# Tuning a minibinder against Shewanella acyloxyacyl hydrolase

The binder covers a largely hydrophobic surface of *Shewanella* acyloxyacyl hydrolase, formed by several strands and the N-terminal helix and bordered by polar loops. This 65-residue minibinder lays its first helix mainly across the strands and its second against the target's helix. All structures and outcomes here come from computational prediction rather than measurement.

Target sequence: MYRFITLLYFLFISAILHTANATDTSMPNNSIGLLYGEPTSNQNKTIYTYDIEYQNVFMRSDSKRFFLGAGATIGQISVDNERGERFSLYLTPGIKVGSFTFALIGGGVYLTKTVFGENELHTKDYGGHFQFKIGANAIFHATKHWTLGYQFEHMSNWNNYSHNPALNTHNIVVQYLF

Starting binder, the first lead: SSKEENKELRDGYKTFFEAIIAALKAEYEEAKGKKDAKKTKELVKEMEIVYDFYSAIMDYLDKNN

## Step 1: Glu5Phe

Q: Binder Glu5, in the first helix, grazes target Pro165, Ala166 and Asn168. What is your best estimate: does Glu5Phe strengthen, weaken or preserve binding?

A: Weakens, by this prediction, so the starting design stays. The ring rests against target His154 and Asn168, but probably suits this polar edge poorly.

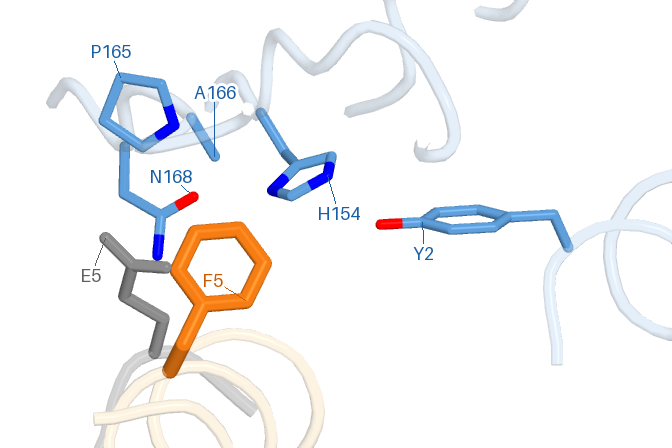
Glu5Phe, with the old side chain gray, the new one orange and target residues, including His154 and Asn168, blue. The close-ups each come from a single predicted structure, whose polar contacts are dashed; the discussion ignores those that don't recur across predictions.

## Step 2: Glu5Asp

Q: Binder Glu5 only brushes target Pro165, Ala166 and Asn168. If I introduce Glu5Asp, does binding go down?

A: No, predicted binding holds about steady, and the lead is unchanged. The shorter acid brushes the same residues, apparently adding nothing. Elsewhere, binder Glu46 loses its hydrogen bond to target Ser63.

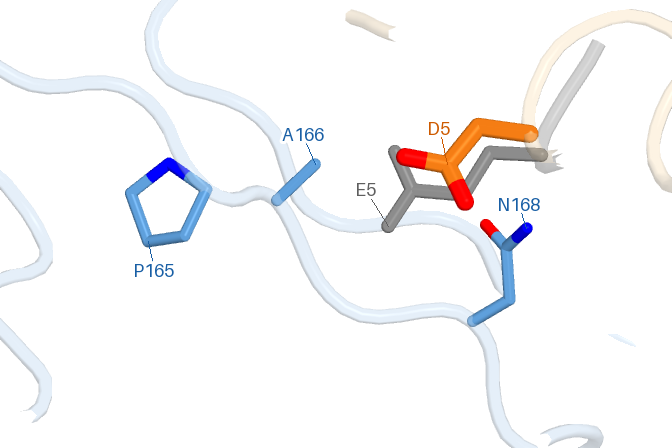
Glu5Asp beside target Pro165, Ala166 and Asn168.

## Step 3: Glu5Gln

Q: Binder Glu5 holds a charge at the fringe of target Pro165, Ala166 and Asn168. How would binding shift with Glu5Gln?

A: It is predicted to strengthen, making this the current lead. Gln5 hydrogen-bonds to the backbone of target Pro165, packs against Ala166 and Asn168, and bonds to Asn168 through its own backbone. Binder Tyr13 also gains a hydrogen bond to the backbone of target Gly135. The likely advantage is that an amide can donate hydrogen bonds, which a carboxylate or phenyl ring cannot.

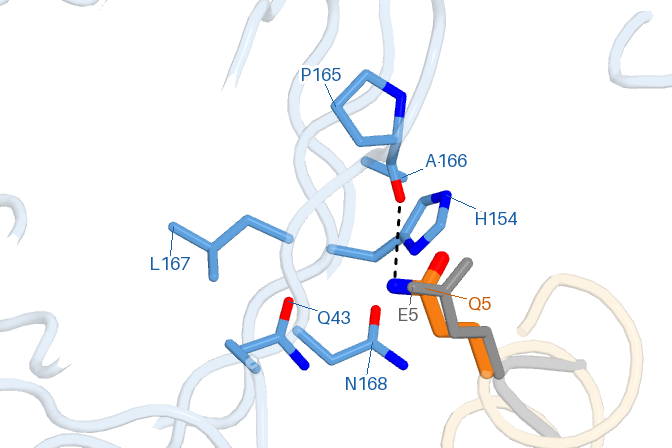
Glu5Gln among target Pro165, Ala166, Leu167 and Asn168.

## Step 4: Gly12Ala

Q: Binder Gly12, in the first helix, makes no lasting target contact. True or false: the Gly12Ala variant would outperform the current lead in binding.

A: True, it is predicted to, and Ala12 is carried forward. The added methyl meets target Phe152, and binder Phe17 now reaches target Leu104. Alanine may both fill a small gap and steady the helix.

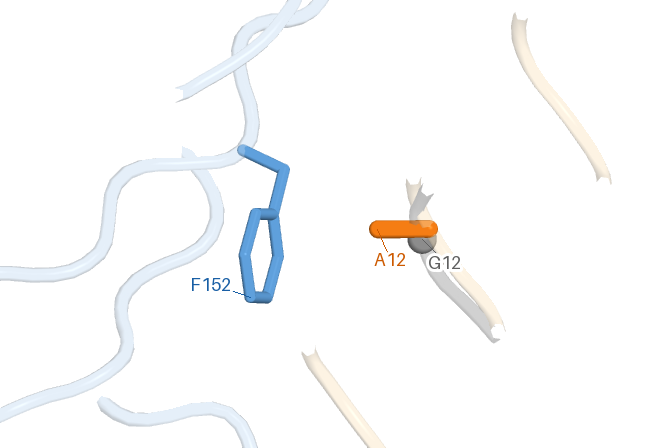
Gly12Ala next to target Phe152.

## Step 5: Leu9Ile + Asn64Trp

Q: Binder Leu9 lies against target Ile134, Phe152 and His154, while Asn64, in the binder's tail, skims target Met1. Is complex formation favoured or disfavoured by Leu9Ile + Asn64Trp?

A: Favoured, as modelled, and both replacements join the lead. Ile9 keeps target Phe152 and His154 but leaves Ile134, while Trp64 covers target Met1 and Tyr2. The large indole may anchor the tail, though neither replacement can be credited separately.

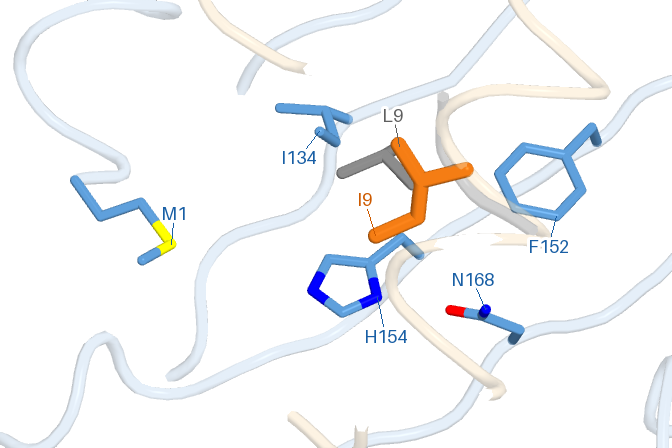
Leu9Ile with target Ile134, Phe152 and His154.

## Step 6: Glu18Asp + Ala19Leu

Q: In the binder's first helix, Glu18 has no stable target contact and Ala19 touches target Phe102. Would you estimate that Glu18Asp + Ala19Leu strengthens, weakens or preserves binding?

A: Roughly preserves it, by this computed estimate, and neither is kept. Asp18 stays clear of the target, and Leu19 meets the same Phe102, so the interface gains no new partner.

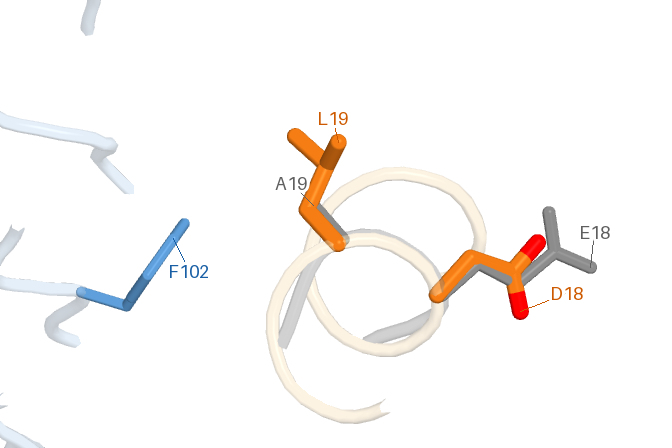
Glu18Asp + Ala19Leu shown with target Phe102.

## Step 7: Ala19Leu

Q: Binder Ala19 sets its methyl against target Phe102. If I introduce Ala19Leu alone, does binding go down?

A: No, it is expected to stay about level, and the lead retains Ala19. Leucine again finds only target Phe102, suggesting that alanine already supplies the useful contact.

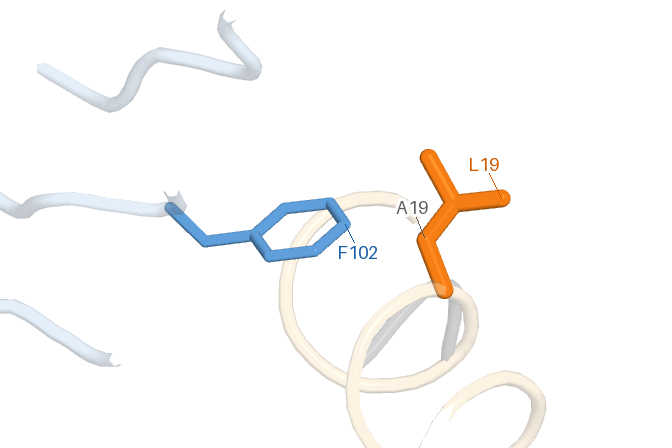
Ala19Leu beside target Phe102.

## Step 8: Phe16Tyr + Ile57Leu

Q: Binder Phe16 sits on the target's strands at Phe102, Ala103, Leu104, Ala136 and Asn137. Binder Ile57, in the second helix, touches target Leu8. How would binding shift with Phe16Tyr + Ile57Leu?

A: It is predicted to weaken, so the pair is dropped. Tyr16 keeps only target Ala136 and Asn137, and Leu57 has no consistent contact. A hydroxyl in a greasy patch, altered branching at position 57, or both could be responsible.

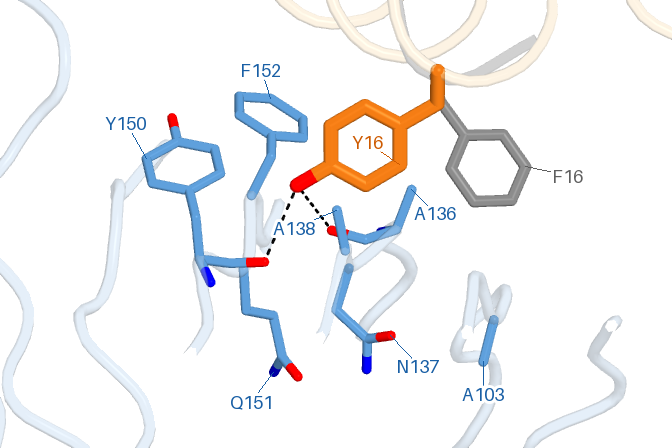
Phe16Tyr with target residues including Ala103, Ala136, Asn137 and Phe152.

## Step 9: Glu46Asp + Phe53Tyr

Q: In the binder's second helix, Glu46 forms a salt bridge with target Arg65 and touches Phe66, while binder Phe53 leans on target Leu11 and Phe12. True or false: the Glu46Asp + Phe53Tyr variant would bind better than the current lead.

A: False, the prediction is a near tie, and the lead stands. Asp46 keeps the salt bridge but loses target Phe66. Tyr53 adds packing on target Ala15 and hydrogen bonds to the backbone of Leu11 and Ala15. Gain and loss may cancel, or both may matter little.

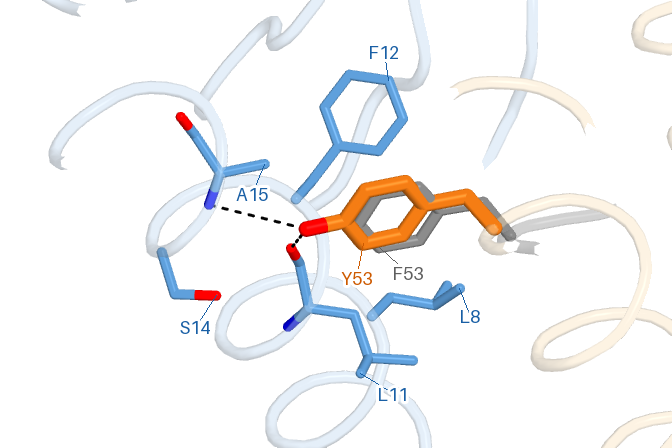
Phe53Tyr near target Leu11, Phe12 and Ala15.

## Step 10: Ile9Ala + Trp64Asn

Q: Binder Ile9 contacts target Phe152 and His154, and binder Trp64 covers target Met1 and Tyr2. Does Ile9Ala + Trp64Asn favour or disfavour complex formation?

A: It strongly disfavours it in the prediction, and both are discarded. Ala9 retains its two partners, but Asn64 has no steady hold, and binder Glu8 loses its hydrogen bond to target Ser41. Less buried hydrophobic surface is a plausible cause, with each position's share unknown.

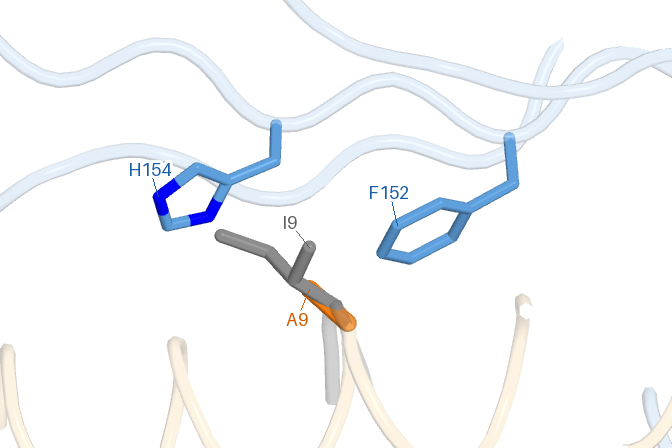
Ile9Ala with target Phe152 and His154, the old binder overlaid on the new pose.

## Step 11: Ile9Gln + Ala23Phe

Q: Binder Ile9 rests on target Phe152 and His154, and Ala23, further along the same helix, on target Val97. By your estimate, does Ile9Gln + Ala23Phe strengthen, weaken or preserve binding?

A: Weakens, by this prediction, leaving the lead in place. Gln9 keeps both partners, and Phe23 adds target Phe100 and Phe102. However, binder Glu27 loses its contact with target Val97 and its hydrogen bond to the Gly98 backbone. The ring may crowd Glu27, or glutamine may be too polar for position 9.

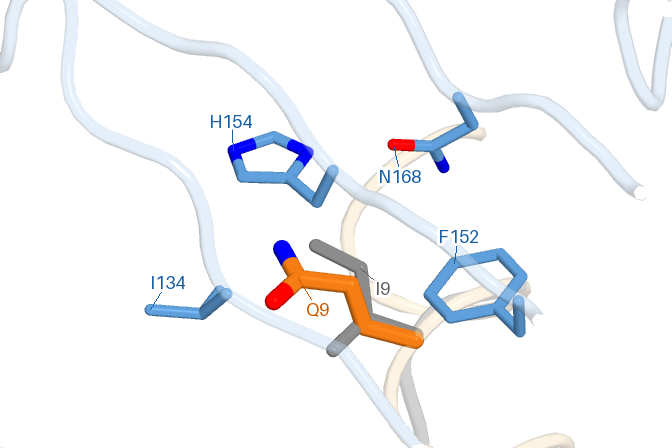
Ile9Gln among target Ile134, Phe152, His154 and Asn168.

## Step 12: Phe16Tyr

Q: Binder Phe16 spans target Phe102, Ala103, Leu104, Ala136 and Asn137. If I introduce Phe16Tyr by itself, does binding go down?

A: Yes, predicted binding drops, so Phe16 stays. Tyrosine keeps all these partners and adds hydrogen bonds to the backbone of target Phe102 and Ala103, so the contacts do not explain the result. Perhaps stripping water from the hydroxyl costs more than those bonds repay.

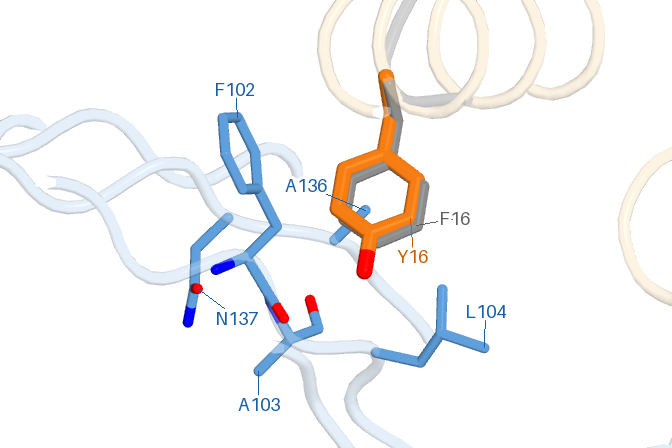
Phe16Tyr with target Phe102, Ala103, Leu104, Ala136 and Asn137.

## Step 13: Glu8Lys

Q: Binder Glu8, in the first helix, hydrogen-bonds to target Thr40, Ser41 and Asn168. How would binding shift if the binder took on Glu8Lys?

A: It is predicted to weaken sharply, and Glu8 is retained. Lysine merely grazes target Ser41 and Asn168. Binder Gln5 also loses target Asn168, and binder Ile9 loses target Phe152. This polar cluster seems to need a hydrogen-bond acceptor, which lysine's charged amine cannot be.

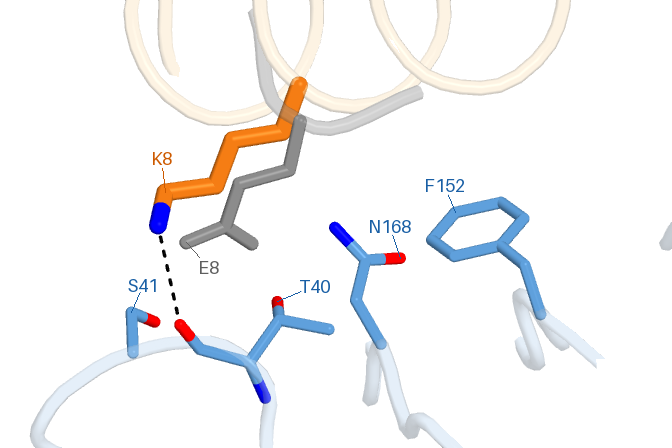
Glu8Lys near target Thr40, Ser41 and Asn168.

## Step 14: Phe17Leu + Glu46Lys

Q: Binder Phe17 touches target Leu104, while binder Glu46 pairs with target Arg65 and lies against Phe66. True or false: the Phe17Leu + Glu46Lys variant would outperform the current lead in binding.

A: False, it is predicted to fall far short and is set aside. Its placement on the target is too uncertain to assign contacts. Repulsion between Lys46 and target Arg65 is plausible, but losing the ring at binder position 17 may also matter.

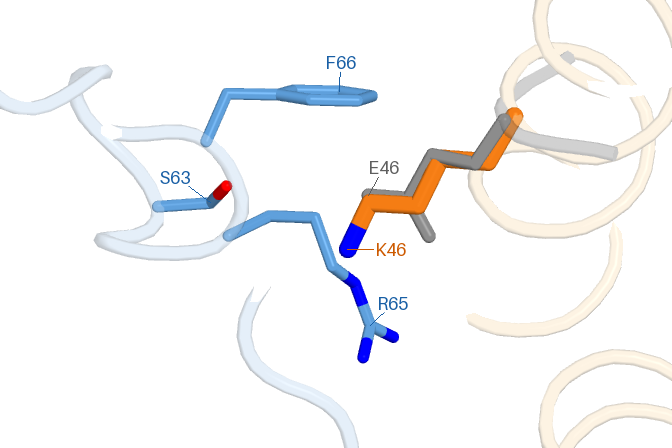
Glu46Lys with target Ser63, Arg65 and Phe66, the variant overlaid on the earlier design's pose.

## Step 15: Glu8Leu

Q: Binder Glu8 links target Thr40, Ser41 and Asn168 through hydrogen bonds. Is complex formation favoured or disfavoured by Glu8Leu?

A: Strongly disfavoured, as computed, so the lead stays. Leucine only skims target Thr40, Phe152 and Asn168, and binder Gln5 again loses target Asn168. Since neutral and positive replacements both fare badly, the missing carboxylate is the likely cause.

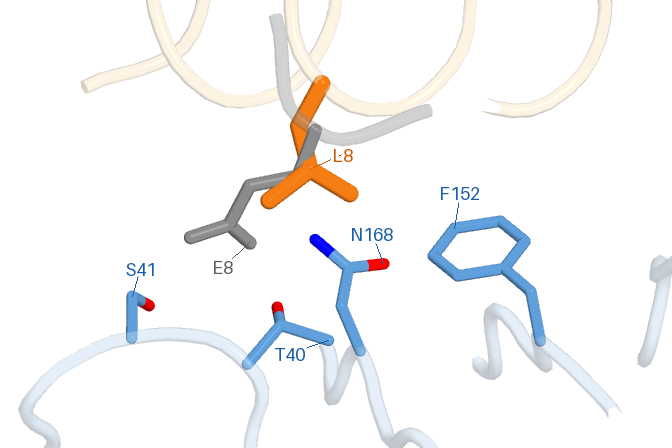
Glu8Leu near target Thr40, Ser41, Phe152 and Asn168.

## What this target wants

The best design carries Glu5Gln + Leu9Ile + Gly12Ala + Asn64Trp. It is predicted to bind far better than the starting design, with a confidently modelled interface.

Final sequence: SSKEQNKEIRDAYKTFFEAIIAALKAEYEEAKGKKDAKKTKELVKEMEIVYDFYSAIMDYLDKWN

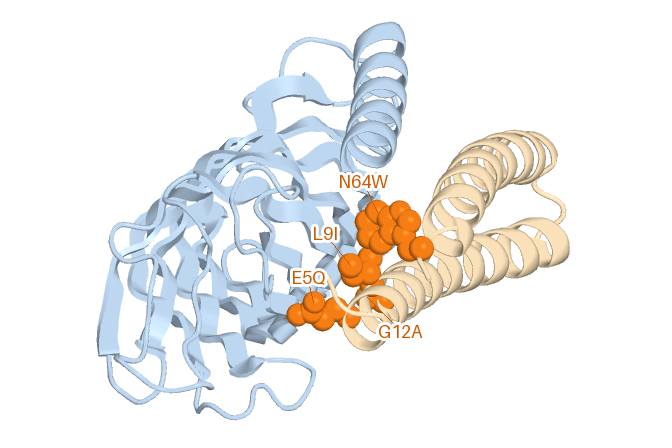
The final complex, with the target pale blue, the binder pale orange and side chains that differ from the start as orange spheres.

At the target's polar edge, the predictions favour glutamate at binder position 8, bonding to target Thr40, Ser41 and Asn168, with glutamine nearby at position 5. Across the strands they favour nonpolar binder side chains: alanine over glycine at 12 and phenylalanine over tyrosine at 16. Binder Ile9 and Trp64 are favoured as a pair. The modelled interface also uses binder Tyr13, Ile20, Leu24, Glu27, Ile49 and Tyr60, none of which is varied here.

The predictions argue against removing the binder's acid at 8, adding a hydroxyl at 16, placing phenylalanine at 5 or shrinking 9 and 64 together. Keeping an acid at 46, opposite target Arg65, looks prudent, though that evidence comes from paired replacements. Extra bulk at 19 brings no predicted gain, and added contacts alone do not ensure a better design.